Editing a nanobody against RlpA

The starting design is a 124-residue nanobody that sits against the endolytic peptidoglycan transglycosylase RlpA mainly through its CDR3 loop.

Starting design: EVQLVESGGGLVQPGGSLTLSCAASGFTISSKTAAWYRQAPGKKRELVAGITPDGSADYMDSVKGRFTISRDNAKNSVYLQMNSLRAEDTAVYYCATADPYYYGSFTQSLFNLWGQGTLVTVSS

Target: MRSPAPPLALLLVGLALAGCASSRSGHECGRASWYGLDGNRTANGEIANSRGMTAAHPSLPFGTKMRVKNMDNGRTVTVRINDRGPFAKGRVVDVTEAAAMRLGFRDAGVARVCLARS

In silico complex, binder last:
């Protein structure tokens, strides 16, 4: 006598749906650099300001707020995407000089970071 | 006196090829980072390809293997060779230059000199 497996079908449906929802946070890791040029127009039409908390990203919508974590020291900042770039292999974000100072990598010029939507 | 002038745009069938030229006057283009951008109707400008003074090049994913950026110092010019053209490549193409960015980035706000653009139309 073979019993049907009705408990397994219930468990599979519940677990599968819950797992899919939590994986949508969208972490992106790679190298960050910074730039200090002021006065040029960014890709979203703003005037670049190295003292602001903004960043360039290759594809995220303008206005997106991103938490940037420096993986070497654990520091974080939140930046708003207002520009396009970087377009170099292994680079995921260029931040303002002010953001690089807060992240503790201004003097090094480059850091390993992970990005998360804030 | 300082300017960039694009040429070489036109109408081409899908699968065809075009070469775009960007001639610089009033400065030496080989000392600059140079890039090709494009803008389709109703869309924002997007980077297509860039080249640094040391000759390092990078490309947007959708054009890798089809487009090649190059520089000819004797003619003070940058080129975009476009092969295997698709309808989605239809856009006005702009040449732009920037002072070299020390960390190898093509962030758009670094570019302070732009050409007037040349139209590429890919249609069957």
């Amino acid at each position: 006598m073979r019993s049907p497996a009705p408990p397994l079908a219930l468990l599979l449906v519940g677990l599968a749906l819950a797992g899919c929802a939590s994986s949508r946070s969208g972490h992106e890791c790679g190298r960050a650099s910074w730039y200090g040029l002021d006065g040029n127009r960014t890709a979203n039409g703003e005037i670049a300001n190295s003292r602001g908390m903004t960043a360039a990203h290759p594809s995220l919508p303008f206005g997106t707020k991103m938490r940037v974590k420096n993986m070497d020291n654990g520091r974080t900042v939140t930046v708003r995407i207002n520009d396009r770039g970087p377009f170099a292999k292994g680079r995921v974000v260029d931040v303002t000089e002010a953001a690089a100072m807060r992240l503790g990598f201004r003097d090094a010029g480059v850091a390993r970071v992970c990005l998360a939507r804030s | 006196e300082v300017q960039l002038v694009e040429s070489g745009g036109g109408l081409v069938q899908p699968g065809g090829s075009l070469t775009l030229s960007c001639a610089a006057s009033g400065f030496t283009i080989s000392s600059k980072t140079a890039a090709w951008y494009r803008q389709a109707p109703g869309k924002k400008r997007e980077l297509v390809a860039g080249i640094t003074p040391d000759g390092s090049a990078d490309y947007m994913d959708s054009v890798k293997g089809r487009f090649t950026i190059s520089r000819d110092n004797a003619k003070n010019s940058v080129y975009l060779q476009m092969n295997s053209l698709r309808a989605e490549d239809t856009a006005v193409y702009y040449c732009a230059t920037a002072d070299p960015y020390y960390y190898g980035s093509f962030t758009q706000s670094l570019f302070n000199l732009w050409g007037q653009g040349t139209l590429v139309t890919v249609s069957s």

Numbering runs sequentially along each chain, not by an antibody scheme, and residues belong to the binder unless marked as the target's. All structures and binding effects here are computed, not measured, and may be mistaken.

In CDR3, Tyr101 rests on target Trp34 and Tyr35, and Tyr103 meets target Arg91. Ser105 and Thr107 hydrogen-bond to target Asp94, while Phe106 lies against target Phe87. Gln108 and Ser109 run along target Thr42, Ala43, Asp83 and Arg84, and Leu110 covers target Tyr35 and Leu37. From the framework, Lys44 touches target Phe62 and Leu47 touches target Phe87. Each variant is compared with the parent sequence, the best design so far.

1. What does Thr107→His do? Prediction: it is expected to reduce affinity sharply. Threonine fits against target Tyr35 and Ala56 and hydrogen-bonds to target Asp94. With histidine, the model finds no reliable placement for the nanobody, perhaps because the rigid, polar ring fits this site poorly.

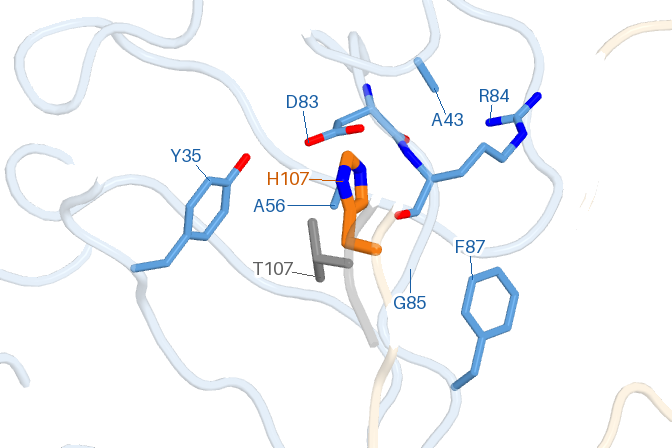
Thr107→His laid onto the parent's pose, with the old side chain gray, the new one orange, and target residues including Tyr35 and Ala56 blue. The close-ups each come from a single predicted structure, whose polar contacts are dashed; only those that persist from model to model count as bonds in the text.

2. How does Tyr101→Asp/Tyr103→Gly fare? Prediction: the calculation favors it. Tyr101 lay against target Trp34 and Tyr35 and bonded to their backbone, whereas aspartate makes no lasting contact. Gly103 keeps the backbone hydrogen bond to target Arg91 but gives up packing against target Gly109 and Val110, and Leu110 leaves target Leu37. These losses do not explain the gain, and neither edit can be credited alone. Both are carried forward.

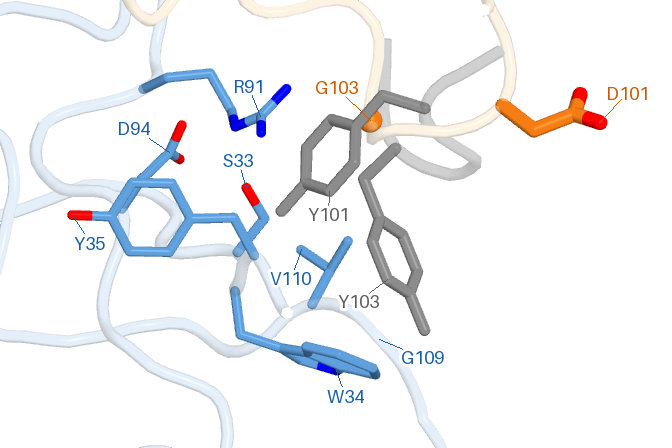
Tyr101→Asp/Tyr103→Gly with target Trp34, Tyr35, Arg91 and Val110.

3. What follows from Gln108→Tyr? Prediction: this variant is predicted to bind better. Tyrosine keeps glutamine's contact with target Ala43 and its backbone pairing with target Arg84, and also reaches target Thr42. The broad ring probably covers these small side chains more fully. The edit joins the parent sequence.

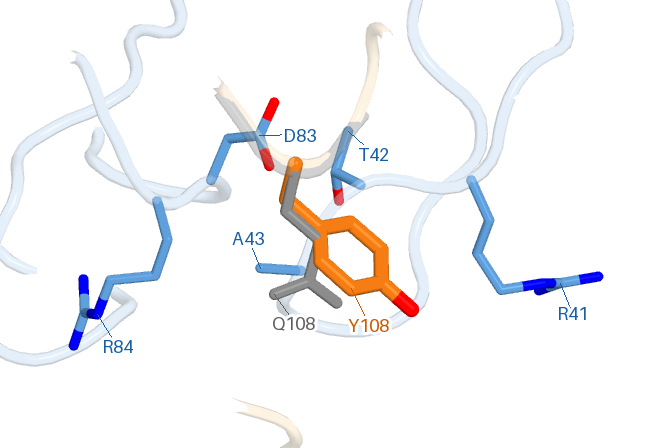
Gln108→Tyr near target Thr42, Ala43 and Arg84, with the old binder laid onto the new pose.

4. What happens with Ser109→Pro? Prediction: binding is much less likely, by the model. Serine sits against target Thr42, bonds through its backbone to target Asn40 and Asp83, and offers its hydroxyl to that same aspartate. Proline has neither a backbone NH nor a hydroxyl, which may be why no convincing complex emerges.

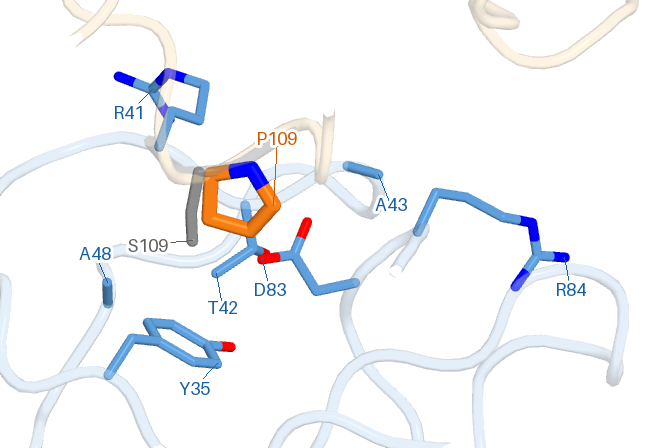
Ser109→Pro laid onto the parent's pose, near target Thr42 and Asp83.

5. How does Thr107→His/Tyr108→Glu compare? Prediction: it is strongly disfavored by the calculation. The edits replace the threonine bonded to target Asp94 and the ring over target Thr42 and Ala43, and the nanobody's position becomes uncertain. Histidine was already costly alone, so the part played by glutamate is unknown.

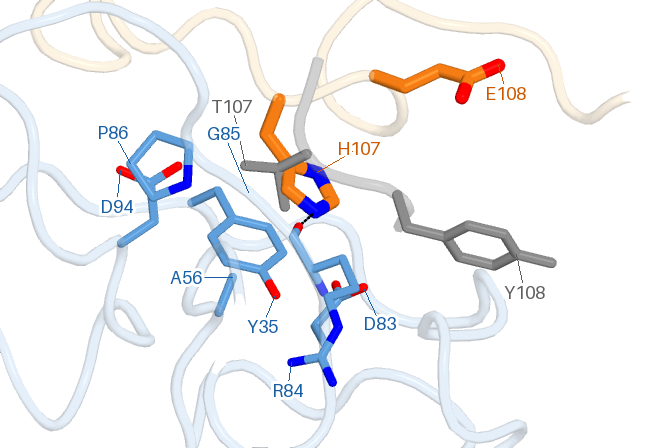
Thr107→His/Tyr108→Glu with target Tyr35, Arg84 and Asp94.

6. What is the effect of Phe106→Asp? Prediction: a large drop in affinity is expected. Phenylalanine meets target Phe87, ring against ring, while the aspartate variant has no dependable pose. A small, charged side chain is probably a poor partner for this aromatic surface.

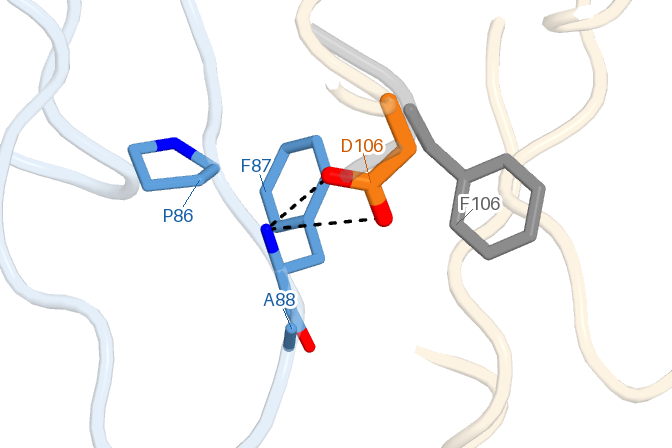
Phe106→Asp beside target Pro86, Phe87 and Ala88.

7. What about Tyr108→Asp? Prediction: the nanobody is predicted to bind far worse. The model cannot settle on a complex. Aspartate likely loses the ring's cover of target Thr42 and Ala43, and its charge may be unwelcome near target Asp83.

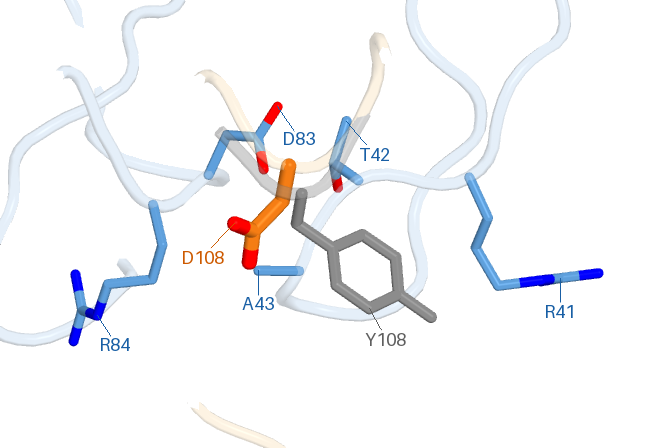
Tyr108→Asp with target Thr42, Ala43, Asp83 and Arg84.

8. Where does Tyr102→Leu/Tyr108→Pro lead? Prediction: the calculation heavily disfavors the pair. In the parent sequence, Tyr102 leans on target Tyr35 and Leu37, and Tyr108 pairs its backbone with target Arg84. The variant cannot be placed with confidence. Proline could disrupt that pairing, though the two edits' effects cannot be separated.

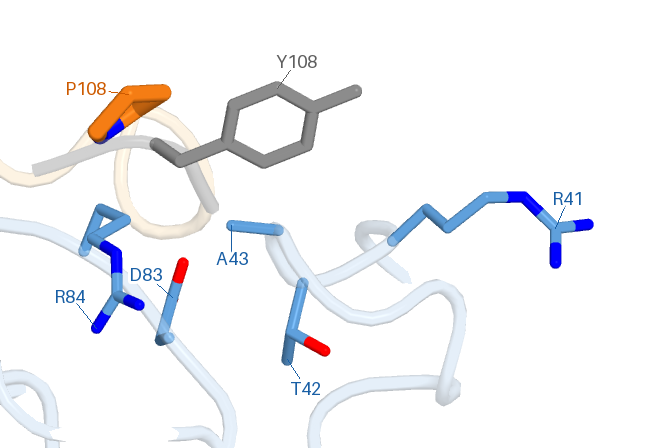
Tyr108→Pro near target Thr42, Ala43 and Arg84.

9. What does Asp101→Val/Thr107→Ala do? Prediction: by the model, it is far less likely to bind. No clear binding arrangement remains. Asp101 has no stable contact to lose, whereas Thr107 bonds to target Asp94, so an alanine too small for its site is a plausible cause. Valine may also contribute.

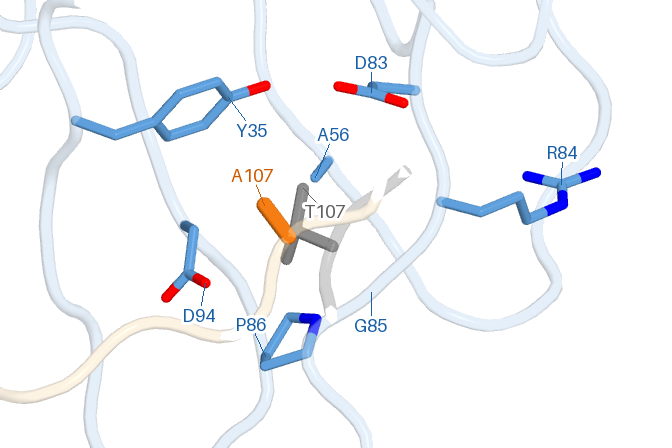
Thr107→Ala with target Tyr35, Ala56 and Asp94.

10. How does Thr107→Pro/Asn112→Lys fare? Prediction: these edits are expected to reduce affinity greatly. Thr107 bonds to target Asp94, while Asn112 only grazes target Asn40. Proline removes the hydroxyl and constrains the loop, which might account for the unresolved pose, but lysine cannot be ruled out.

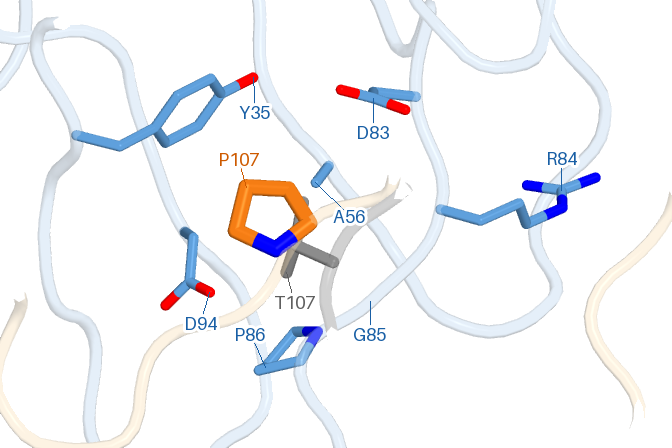
Thr107→Pro among target Tyr35, Gly85, Pro86 and Asp94.

11. What comes of Ser109→Lys? Prediction: much worse binding is predicted. Lysine could in principle pair with target Asp83, yet the model offers no trustworthy complex. Serine's short-range hydrogen bond to that aspartate seems to matter more than an opposite charge on a long chain.

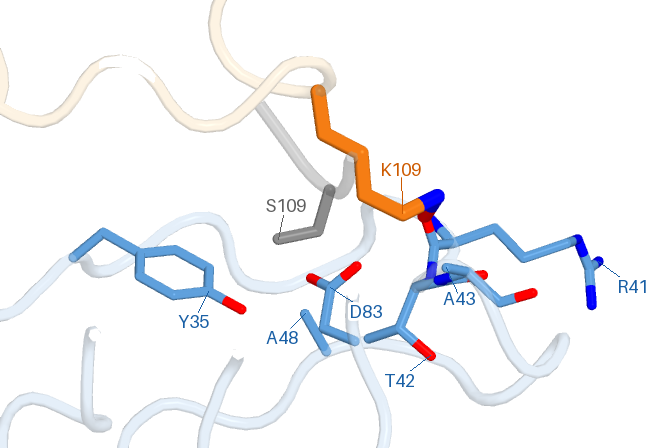
Ser109→Lys near target Tyr35, Thr42 and Asp83.

12. What happens with Thr107→Ile? Prediction: it is expected to enhance affinity. Isoleucine trades the hydrogen bond to target Asp94 for packing against target Tyr35, Ala56, Gly85, Pro86 and Asp94 itself. Elsewhere, Tyr102 loses touch with target Leu37. Branched like threonine but larger and nonpolar, isoleucine appears to fill the pocket in a way histidine's flat, polar ring cannot. The edit is carried forward.

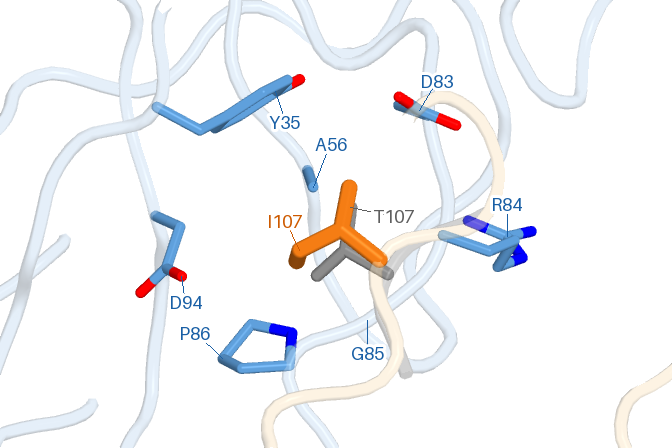
Thr107→Ile with target Tyr35, Ala56, Gly85, Pro86 and Asp94.

13. How does Ser109→Thr compare? Prediction: the edit is strongly disfavored by the calculation. Threonine retains a hydroxyl that might bond to target Asp83, but the pose is no longer well defined. This suggests too little room for even an added methyl group where serine meets target Thr42.

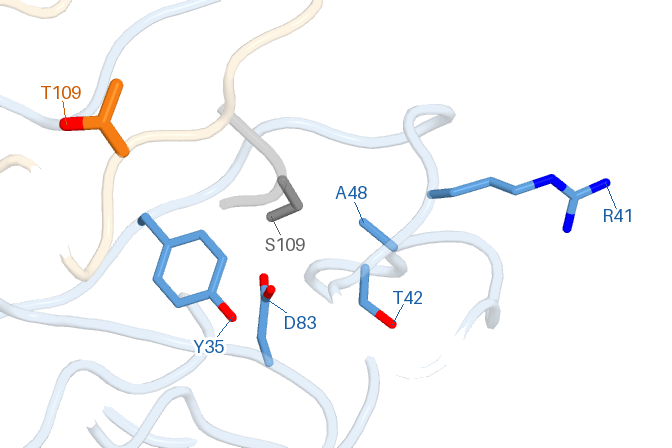
Ser109→Thr laid onto the parent's pose, beside target Thr42 and Asp83.

14. What is the effect of Pro100→Gly/Asn112→Asp? Prediction: the variant is predicted to bind worse. Position 100 has no persistent target contact before or after, position 112 still just brushes target Asn40, and Tyr108 gains contact with target Arg41. The contacts do not explain the decline, though glycine may loosen the loop.

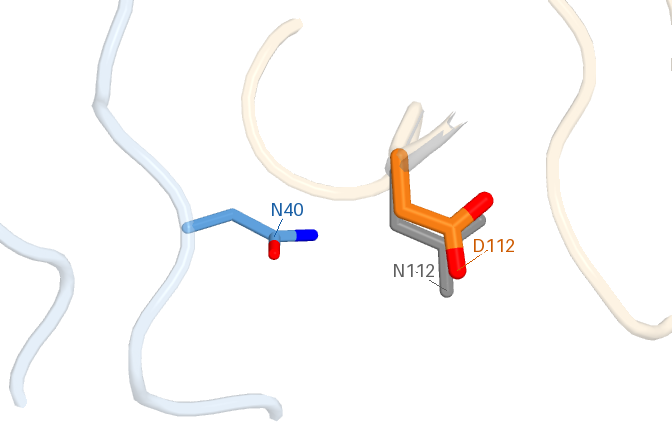
Asn112→Asp beside target Asn40.

15. What about Tyr102→Phe/Ser109→Gln? Prediction: the model makes binding far less likely. In the parent sequence, Tyr102 now lies against target Arg91 and Val110, with a backbone bond to the arginine. Phenylalanine could in principle do the same, so the lack of a credible pose more probably reflects glutamine disturbing serine's bonds to target Asn40 and Asp83. Neither edit is tested alone.

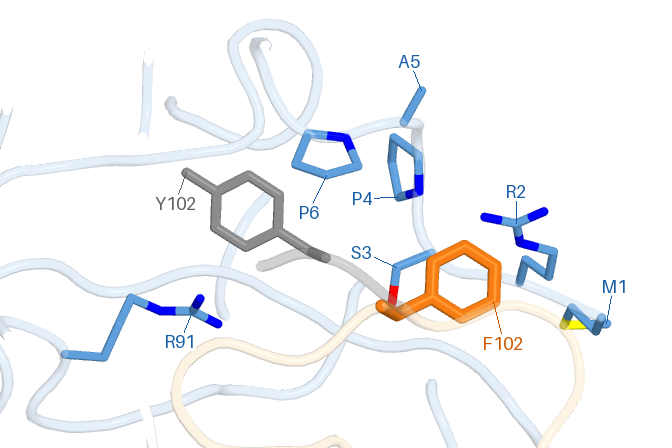
Tyr102→Phe laid onto the parent's pose, near target Pro4, Pro6 and Arg91.

16. What follows from Tyr102→Thr? Prediction: affinity is expected to stay about the same. Threonine gives up the contacts with target Arg91 and Val110 and forms no steady replacements, which suggests that they contribute little. The parent sequence keeps tyrosine.

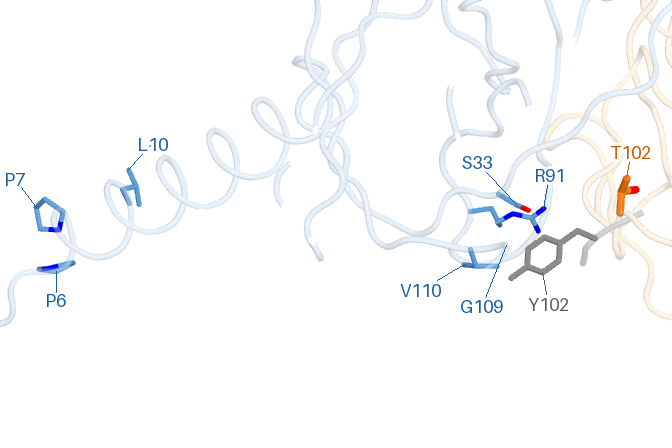
Tyr102→Thr with target Ser33, Arg91 and Val110.

17. What does Ser109→Tyr do? Prediction: it is predicted to bind much worse. The model finds no secure seat for the nanobody. A bulky ring probably cannot fit where serine nestles against target Thr42 and Asp83, in keeping with the earlier replacements here.

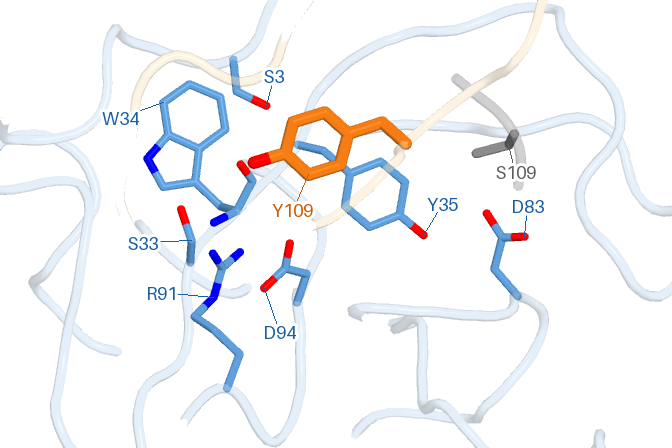
Ser109→Tyr laid onto the parent's pose, near target Trp34, Tyr35 and Asp83.

18. How does Tyr102→Leu/Phe106→Glu fare? Prediction: the calculation disfavors it by a wide margin. The bound arrangement is uncertain. Tyr102's contacts seem dispensable in variant 16, so the likelier cause is a charge replacing the ring against target Phe87, as in variant 6. A cost from leucine remains possible.

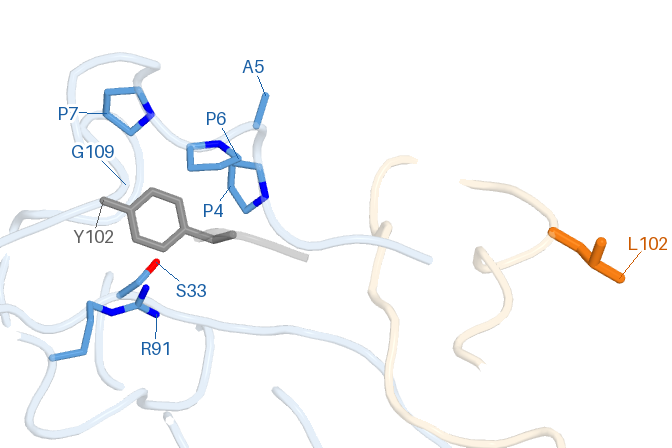
Tyr102→Leu laid onto the parent's pose, near target Pro6, Ser33 and Arg91.

The best design overall is variant 12, which carries Tyr101→Asp/Tyr103→Gly/Thr107→Ile/Gln108→Tyr. It is predicted to bind far better than the starting design, and its interface is modelled with confidence.

Final design: EVQLVESGGGLVQPGGSLTLSCAASGFTISSKTAAWYRQAPGKKRELVAGITPDGSADYMDSVKGRFTISRDNAKNSVYLQMNSLRAEDTAVYYCATADPDYGGSFIYSLFNLWGQGTLVTVSS

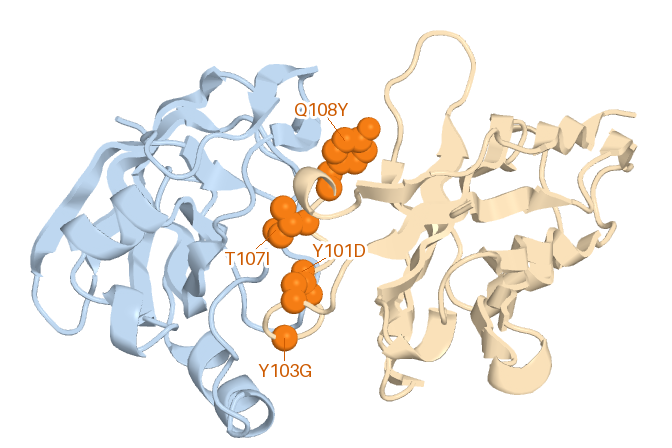
The whole final complex, with the target pale blue, the binder pale orange and the side chains that differ from the start as orange spheres.

Against RlpA, the predictions favor an interface carried by binder positions 106 to 109. They prefer phenylalanine at 106 against target Phe87, a branched, nonpolar isoleucine at 107 among target Tyr35, Ala56 and Pro86, and tyrosine at 108 over target Thr42 and Ala43, its backbone paired with target Arg84. At 109 they favor the small serine, bonded to target Asn40 and Asp83, over every replacement tried. Lys44, Leu47, Ser105 and Leu110 add contacts whose importance is untested. The tyrosines at 101 to 103 appear less necessary: aspartate at 101 with glycine at 103 is favored, and threonine is tolerated at 102. The calculations argue against acidic side chains at 106 or 108, histidine at 107 and anything larger than serine at 109. Proline at 107 or 108 also looks risky, although it appears only alongside other edits.